# Mutations at the interface of a nanobody and a GIY-YIG domain protein

The binder, a nanobody, covered a surface of a bacterial GIY-YIG domain-containing protein where a helix lies beside a β-strand. This surface offered aliphatic and aromatic side chains, exposed backbone and several charged residues. Every structure and binding outcome described here was computed, and none was measured.

Target sequence: MINSVNKKNWCIYILLCRDGSLYTGSTNDLENRIKTHSLGKGAKYTRSRLPVKLFYFENLINQSEALKREAQIKKLSRKEKLKLSK

Starting binder: QVQLVETGGGLVQPGGSLRLSCTASGFTFSRYAMNWVRQAPGKGLEWLSGISGIFGSTYYADSVKGRFTISRDNAKNTLYLQMNSLQPDDTAVYFCAKDVFLYVEGEPSLDDLDYWGQGTQVTVSS

Structure prediction before any mutation:
């Protein structure tokens, strides 16, 4: 098996949308993903709610852990999500 | 508790330069977007420049683009504003301000700037 240094940092992130709602996603390229959202080429949810601002992110060790964390965060109330930055 | 302390203001002749510093404490400086805002005598607040906490992206108001340079040193918890080619209408109190967000493209909402320094006076006399 050939091992190469080609992994990117997986993370979850939370955006504040124009309507005040919070959007949670995961990615291995945070800068590019935020730019994609901002250009109106991201998820359907955010495209109708621009502009968006980055409220929170955290790095995870791999995609599997990022997906698990994303699911956990999506179950949190708005109040609980806002506490993540504190 | 969050503290922002501006230094480096003073009196300068037209065409001169000043470098403002803002020392931050009480929060994880490197994660948050930071901004410079000024208030000229008898005027409202004017956003000048911002720098993201992540990515290192910088943004400028048209009125200062090309003359002012924002930067940060995360190891020193310090935000800077290098001001060149100063003119009398640059006379103002200059504030350092923290955004609640980690990244904001372009000019922020001033309502999202949750902590402000005391400000430092810059006077450009002709």
């Amino acid at each position: 098996m050939i091992n190469s240094v080609n992994k990117k940092n997986w993370c979850i992130y939370i955006l504040l949308c124009r309507d005040g709602s919070l959007y949670t996603g995961s990615t291995n390229d945070l800068e590019n993903r935020i730019k994609t959202h901002s250009l109106g080429k991201g998820a359907k949810y955010t495209r109708s709610r621009l502009p968006v601002k980055l409220f929170y992110f955290e790095n995870l060790i791999n995609q599997s852990e990022a997906l698990k964390r994303e699911a956990q965060i999506k179950k949190l109330s708005r109040k609980e999500k806002l506490k993540l930055s504190k | 508790q969050v503290q922002l302390v501006e230094t480096g203001g003073g009196l300068v002749q037209p065409g001169g330069s000043l470098r403002l510093s803002c020392t931050a404490s009480g929060f994880t400086f490197s994660r948050y977007a930071m901004n410079w805002v000024r208030q000229a005598p008898g005027k409202g607040l004017e956003w000048l420049s911002g720098i993201s906490g992540i990515f290192g992206s910088t943004y400028y108001a048209d009125s200062v683009k090309g003359r002012f340079t924002i930067s940060r040193d995360n190891a020193k918890n310090t935000l800077y504003l290098q001001m060149n080619s100063l003119q009398p209408d640059d006379t103002a109190v200059y504030f350092c301000a923290k955004d609640v967000f980690l990244y904001v493209e372009g000019e922020p909402s001033l309502d999202d700037l949750d902590y402000w320094g005391q400000g430092t006076q810059v006077t450009v006399s002709s």

Residues are numbered sequentially along each chain, not by an antibody scheme. All mutations were in the binder, and each mutant was compared with its template, the best design up to that point.

## F55M + Y103F

Binder Phe55, in CDR2, lay against Leu30, Glu31 and Ile34 of the target helix. Tyr103, in CDR3, touched target Ile34 and Leu54 and formed a backbone hydrogen bond with the latter. With both mutations, predicted binding suffered. Phe103 kept the tyrosine's contacts, whereas Met55 reached only target Glu31. Reduced helix coverage may have contributed, but the two effects were not separated.

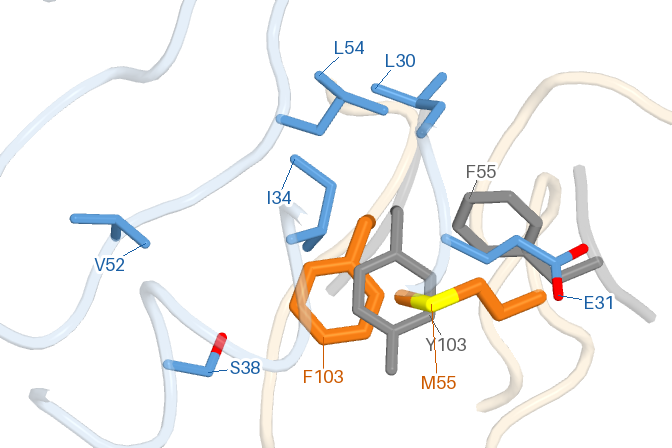
F55M + Y103F near target Leu30, Glu31, Ile34 and Leu54, with old side chains in gray, new ones in orange and target residues in blue. Throughout, dashed lines are the polar contacts of just the one model drawn; a bond that most other predictions lack is treated as absent in the text.

## F101I

Phe101, in CDR3, rested on target strand residues Leu16, Lys53, Leu54 and Phe55. Once isoleucine replaced it, binding was expected to fall far below that of the template. The mutant could not be placed reliably on the target, so its contacts offered no explanation.

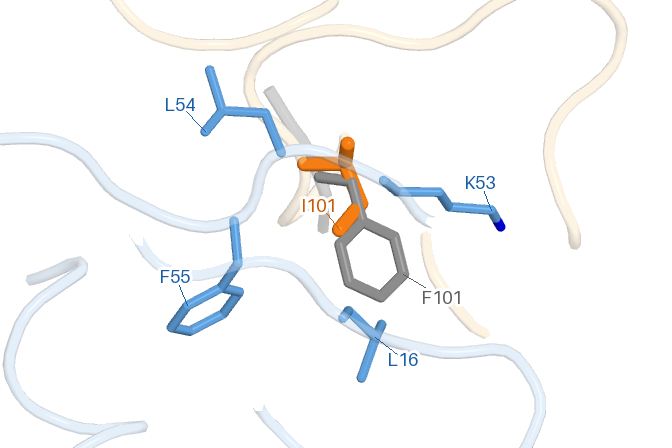
F101I beside target Leu16, Lys53, Leu54 and Phe55.

## R31M

Binder Arg31, in CDR1, leaned on target Phe57 and hydrogen-bonded to its backbone. Against the template, the methionine mutant lost on predicted affinity. Met31 still touched Phe57, but the hydrogen bond was gone, as was the contact between binder Leu102 and target Tyr56. Methionine's side chain cannot donate a hydrogen bond, which probably accounted for part of the loss.

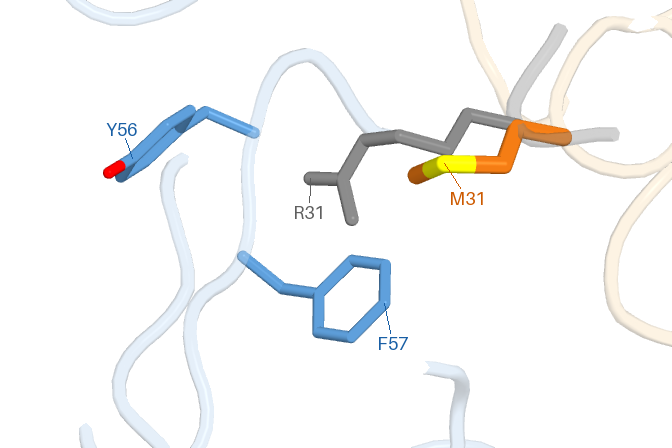
R31M beside target Tyr56 and Phe57.

## V104Q

Val104, in CDR3, contacted target Lys53. With glutamine there, modelled binding improved, and the mutant became the template. Gln104 touched the same lysine. A polar amide may suit this charged neighbourhood better than valine, although no new contact explained the gain.

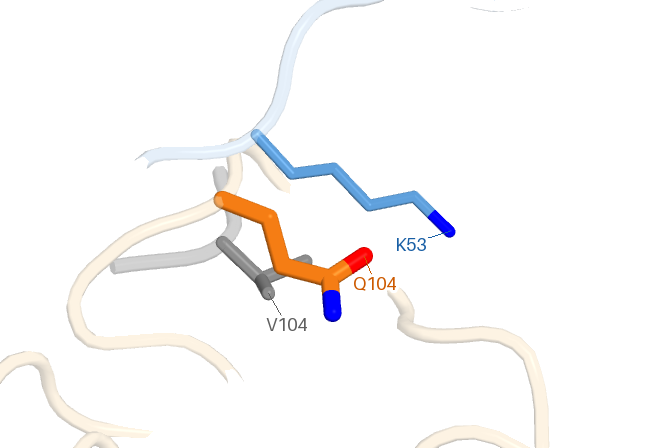
V104Q next to target Lys53.

## Y32F + A33I

In the template's CDR1, Tyr32 only grazed target Ser85, and Ala33 had no persistent target contact. Once both were mutated, binding was expected to increase, and the pair was carried forward. Phe32 still grazed Ser85, and Ile33 stayed off the target. An effect on loop shape was possible, but the contacts left the gain unexplained, and neither mutation could be credited alone.

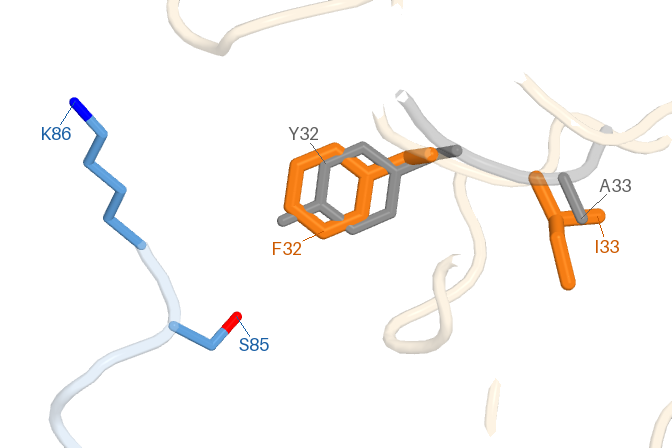
Y32F + A33I with target Ser85 and Lys86.

## I54A + D112E

Binder Ile54, in CDR2, lay against target Phe57, while Asp112, in CDR3, formed a salt bridge with target Lys53. The double mutant lost to the template on computed affinity. Glu112 preserved the salt bridge and also packed against the lysine, but Ala54 left Phe57 and merely brushed target Leu54. Lost hydrophobic bulk at binder position 54 was a plausible cause, though it was not tested alone.

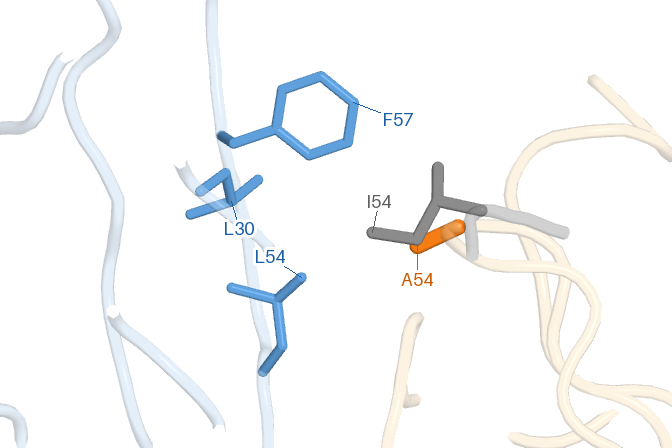
I54A near target Leu30, Leu54 and Phe57.

## F55I + L102Y

In this template, binder Phe55 touched target Leu30 and Glu31. Leu102, in CDR3, lay along target Leu54, Phe55, Tyr56 and Phe57, with a backbone hydrogen bond to Leu54. With the two mutations, predicted binding suffered greatly. Ile55 shifted to target Glu31, Ile34 and Lys35. Tyr102 kept the leucine's contacts, but binder Phe101 lost target Leu54. The larger ring may have crowded CDR3, although either mutation could have contributed.

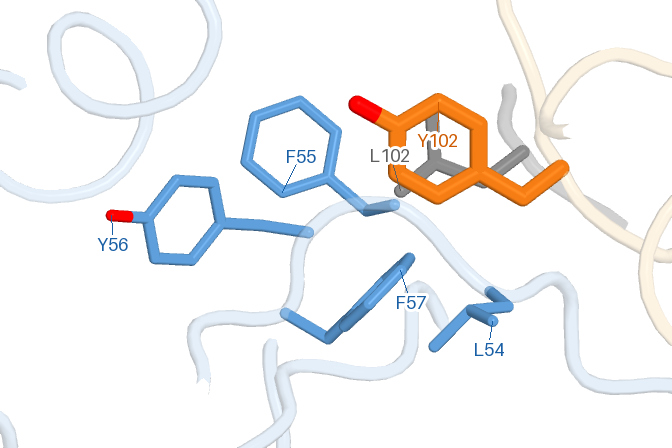
L102Y along target Leu54, Phe55, Tyr56 and Phe57.

## L102F

Binder Leu102, which spanned target Leu54 to Phe57, was next changed alone to phenylalanine. Binding was expected to decrease sharply relative to the template. Phe102 retained the same partners and the backbone hydrogen bond, so no missing contact explained the drop. A rigid aromatic ring may have fitted the space less well than leucine.

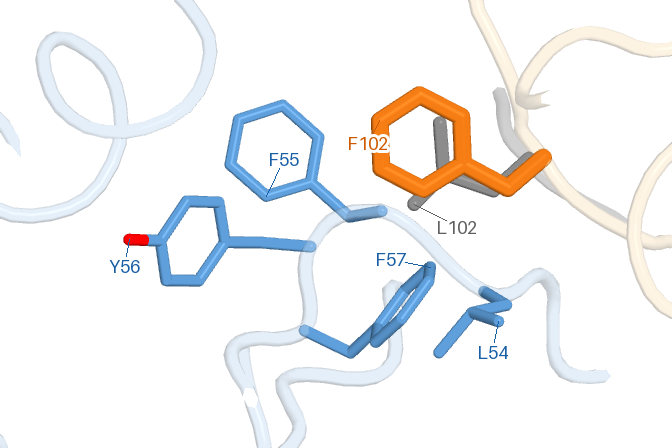
L102F against target Leu54 through Phe57.

## L102W

Tryptophan replaced the same leucine against the target strand. This mutant lost heavily to the template on predicted affinity. Trp102 kept the strand contacts and added packing and a hydrogen bond with target Ser85. However, binder Arg31 lost its hold on target Phe57, and binder Phe101 lost target Leu54. The bulky indole appeared to gain contacts at its neighbours' expense.

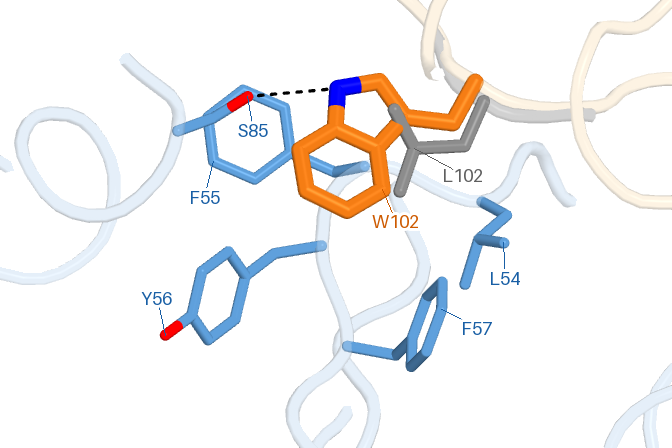
L102W with target Leu54 through Phe57 and Ser85.

## F55Y

Binder Phe55, which sat on target Leu30 and Glu31, gained a hydroxyl group. With this change, modelled binding suffered severely. Tyr55 touched Glu31 and hydrogen-bonded to its backbone, but no longer reached Leu30. The new bond may not have repaid the cost of removing water from a hydroxyl at this partly hydrophobic patch.

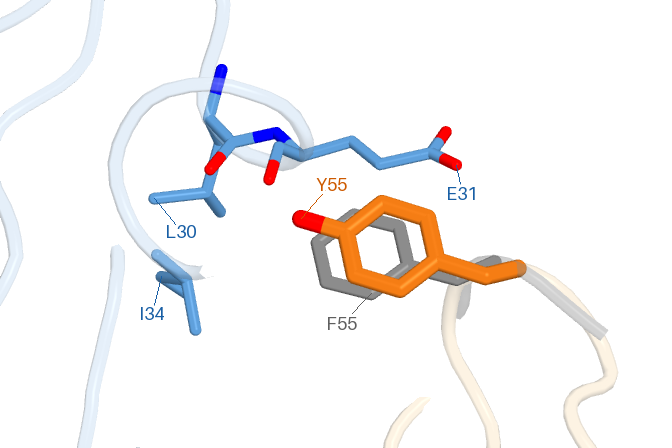
F55Y beside target Leu30, Glu31 and Ile34.

## T28Q

Thr28, in CDR1, made no lasting contact with the target. Once it was changed to glutamine, binding was expected to stay level, and the template was retained. Gln28 also failed to engage the target, consistent with a position outside the interface.

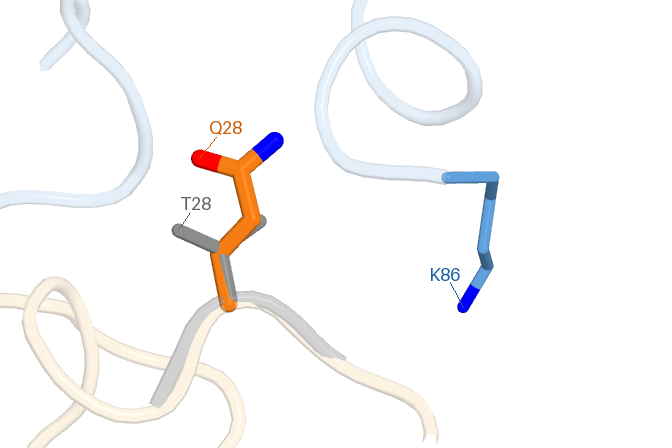
T28Q shown with target Lys86.

## Q104Y

Binder Gln104 lay against target Lys53. The tyrosine mutant roughly tied with the template on predicted affinity and was not adopted. Tyr104 kept the lysine contact, while binder Phe32 gained target Lys86 and binder Glu105 gained target Ser38. These additions brought no evident benefit. Both glutamine and tyrosine are long and polar-tipped, which may be why they served similarly.

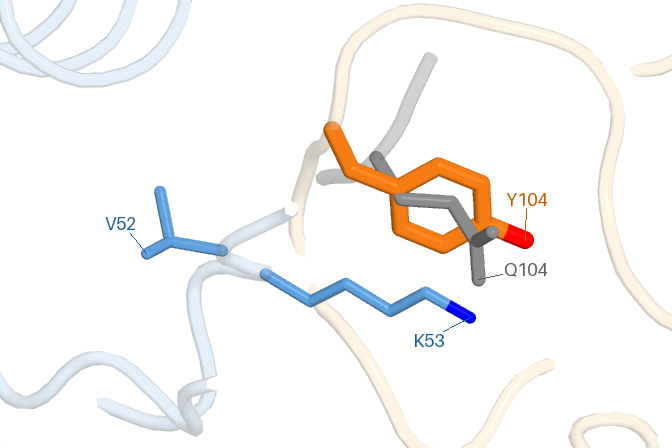
Q104Y next to target Val52 and Lys53.

## F101V

Binder Phe101 still covered target Leu16, Lys53, Leu54 and Phe55. With valine in its place, predicted binding was essentially unaffected, and the template stood. Val101 touched only target Lys53 and Phe55, and binder Phe32 gained target Lys86. In this background, the aromatic ring seemed dispensable.

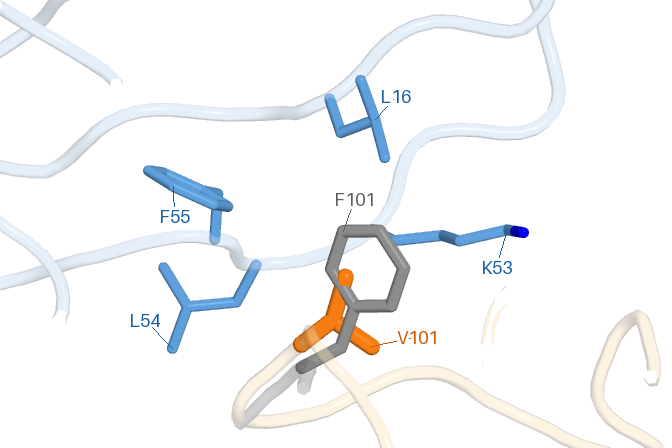
F101V near target Leu16, Lys53, Leu54 and Phe55.

## F55L

Leucine replaced binder Phe55 over target Leu30 and Glu31. Binding was expected to remain about level with the template, which was kept. Leu55 contacted target Glu31 and Lys35, while target Leu54 gained binder Ile54 as a partner and lost binder Phe101. The Leu30 contact thus appeared inessential, and its loss alone was unlikely to explain the F55Y result.

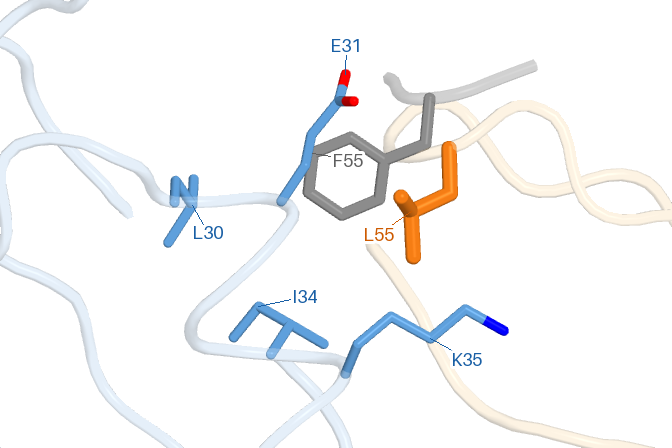
F55L beside target Leu30, Glu31, Ile34 and Lys35.

## L102V

Binder Leu102, lying along target Leu54 to Phe57, was shortened to valine. Against the template, the mutant about tied on computed affinity and was not carried forward. Val102 kept the backbone hydrogen bond and touched target Leu54 and Phe57, giving up Phe55 and Tyr56. The site apparently tolerated a smaller aliphatic residue much better than an aromatic one.

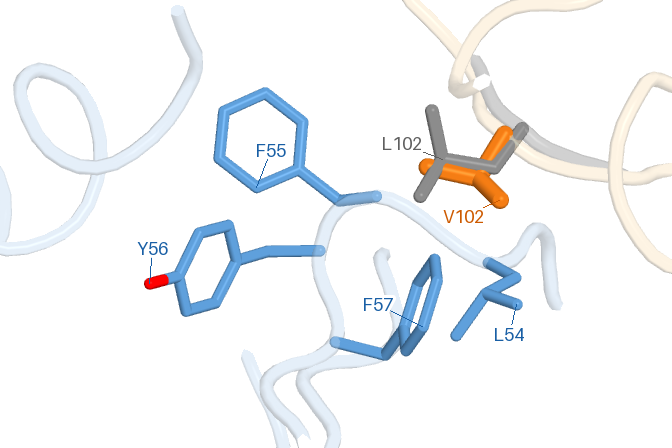
L102V along target Leu54 through Phe57.

## F101I on the later template

Binder Phe101, in contact with target Leu16, Lys53, Leu54 and Phe55, was again changed to isoleucine, now alongside Y32F, A33I and V104Q. Predicted binding improved, and this mutant became the template. Ile101 touched only target Leu16 and Lys53, so broader contact was not the explanation. The same mutation had fared far worse in the starting binder. The intervening mutations may have altered how CDR3 settled, or the earlier result may have reflected an uncertain model.

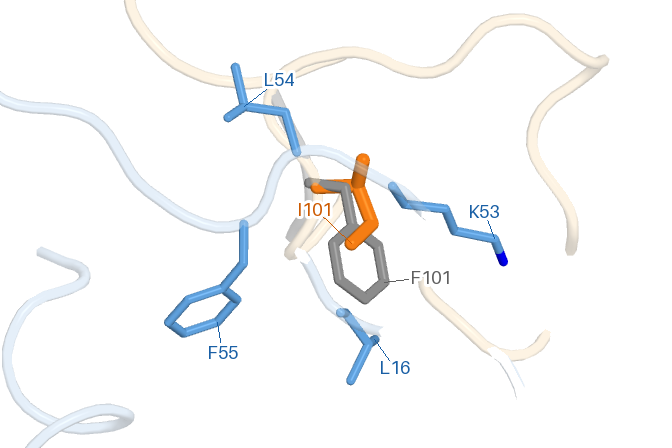
F101I with target Leu16, Lys53, Leu54 and Phe55.

## I101F + Y103F

Binder Ile101 touched target Leu16 and Lys53, and Tyr103 contacted target Ile34 and Leu54. Once both became phenylalanine, binding was expected to decrease relative to the template. Phe101 regained target Leu54 and Phe55, and Phe103 kept the tyrosine's packing and backbone hydrogen bond. Undoing the previous gain could have sufficed for the loss, leaving the role of the Tyr103 hydroxyl unresolved.

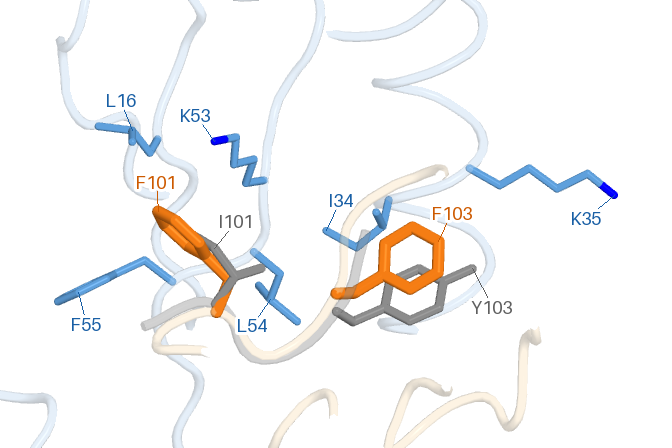
I101F + Y103F near target Leu16, Ile34, Lys53, Leu54 and Phe55.

## F55S + E105R

Both positions faced the target helix, with binder Phe55 on Leu30 and Glu31 and CDR3 residue Glu105 on Ser38. The double mutant lost to the template by a wide margin in predicted affinity. Ser55 only skimmed target Ile2 and Asn3, Arg105 had no stable partner, and binder Ile54 picked up target Ile2. Losing the helix contacts probably caused the decline, though the share of each mutation was unknown.

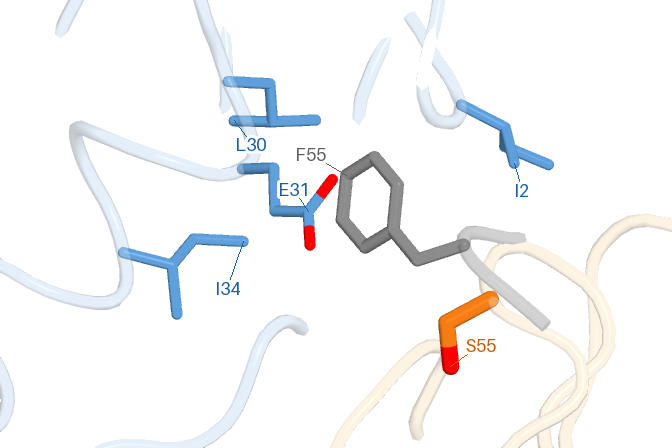
F55S with target Ile2, Leu30, Glu31 and Ile34.

## V100I + Y103W

In CDR3, Val100 made marginal contact with target Phe55, and Tyr103 rested on target Ile34 and Leu54. With both enlarged, modelled binding was largely unaffected, and the template was retained. Ile100 brushed target Phe55 and Ser85, Trp103 preserved the packing and backbone hydrogen bond, and binder Ile101 gained target Phe55. Position 103 seemed to have room for a larger ring, at least in this pairing.

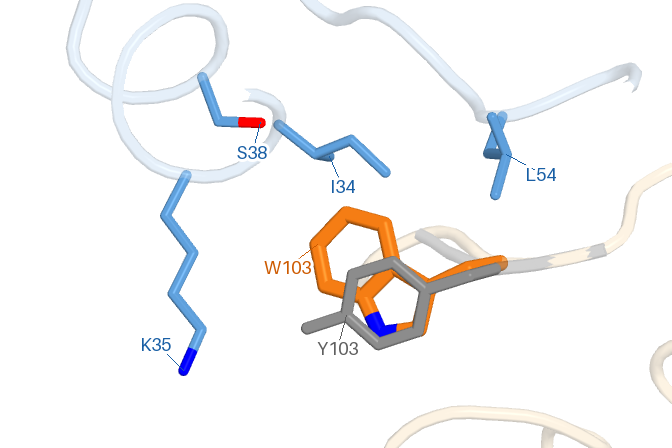
Y103W beside target Ile34, Lys35, Ser38 and Leu54.

## The resulting design and the target's preferences

The best design was Y32F + A33I + F101I + V104Q. It was predicted to bind far better than the starting binder, and its interface was modelled with confidence.

Final binder: QVQLVETGGGLVQPGGSLRLSCTASGFTFSRFIMNWVRQAPGKGLEWLSGISGIFGSTYYADSVKGRFTISRDNAKNTLYLQMNSLQPDDTAVYFCAKDVILYQEGEPSLDDLDYWGQGTQVTVSS

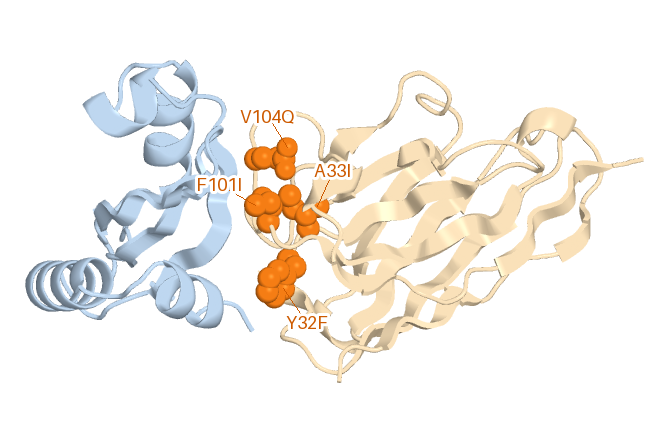
The whole final complex, with the target in pale blue, the binder in pale orange and side chains that differ from the start as orange spheres.

The predictions favored a CDR3 laid along the target strand, with binder residues 102 and 103 hydrogen-bonded backbone to backbone with target Leu54. Position 102 suited leucine or valine. Position 103 reached target Ile34 with each aromatic residue tried, and no other class was tested. At 101, isoleucine against target Leu16 and Lys53 did best, but only in the later background. Target Lys53 was also met by glutamine or tyrosine at binder position 104 and by an acidic residue at 112.

Around this core, the models favored binder Arg31 bonded to the backbone of target Phe57 and, less certainly, binder Ile54 against the same residue. The target helix was best served by nonpolar phenylalanine or leucine at binder position 55, with binder Glu105 lying on target Ser38. Binder Phe32, which finally rested on target Lys86, was favored as a pair with Ile33.

The predictions argued against aromatic residues at binder position 102, hydroxyl-bearing residues at 55 and removal of the hydrogen-bond donor at 31. Added contacts were a poor guide, since both Trp102 and Tyr55 formed new hydrogen bonds while predicted binding fell steeply.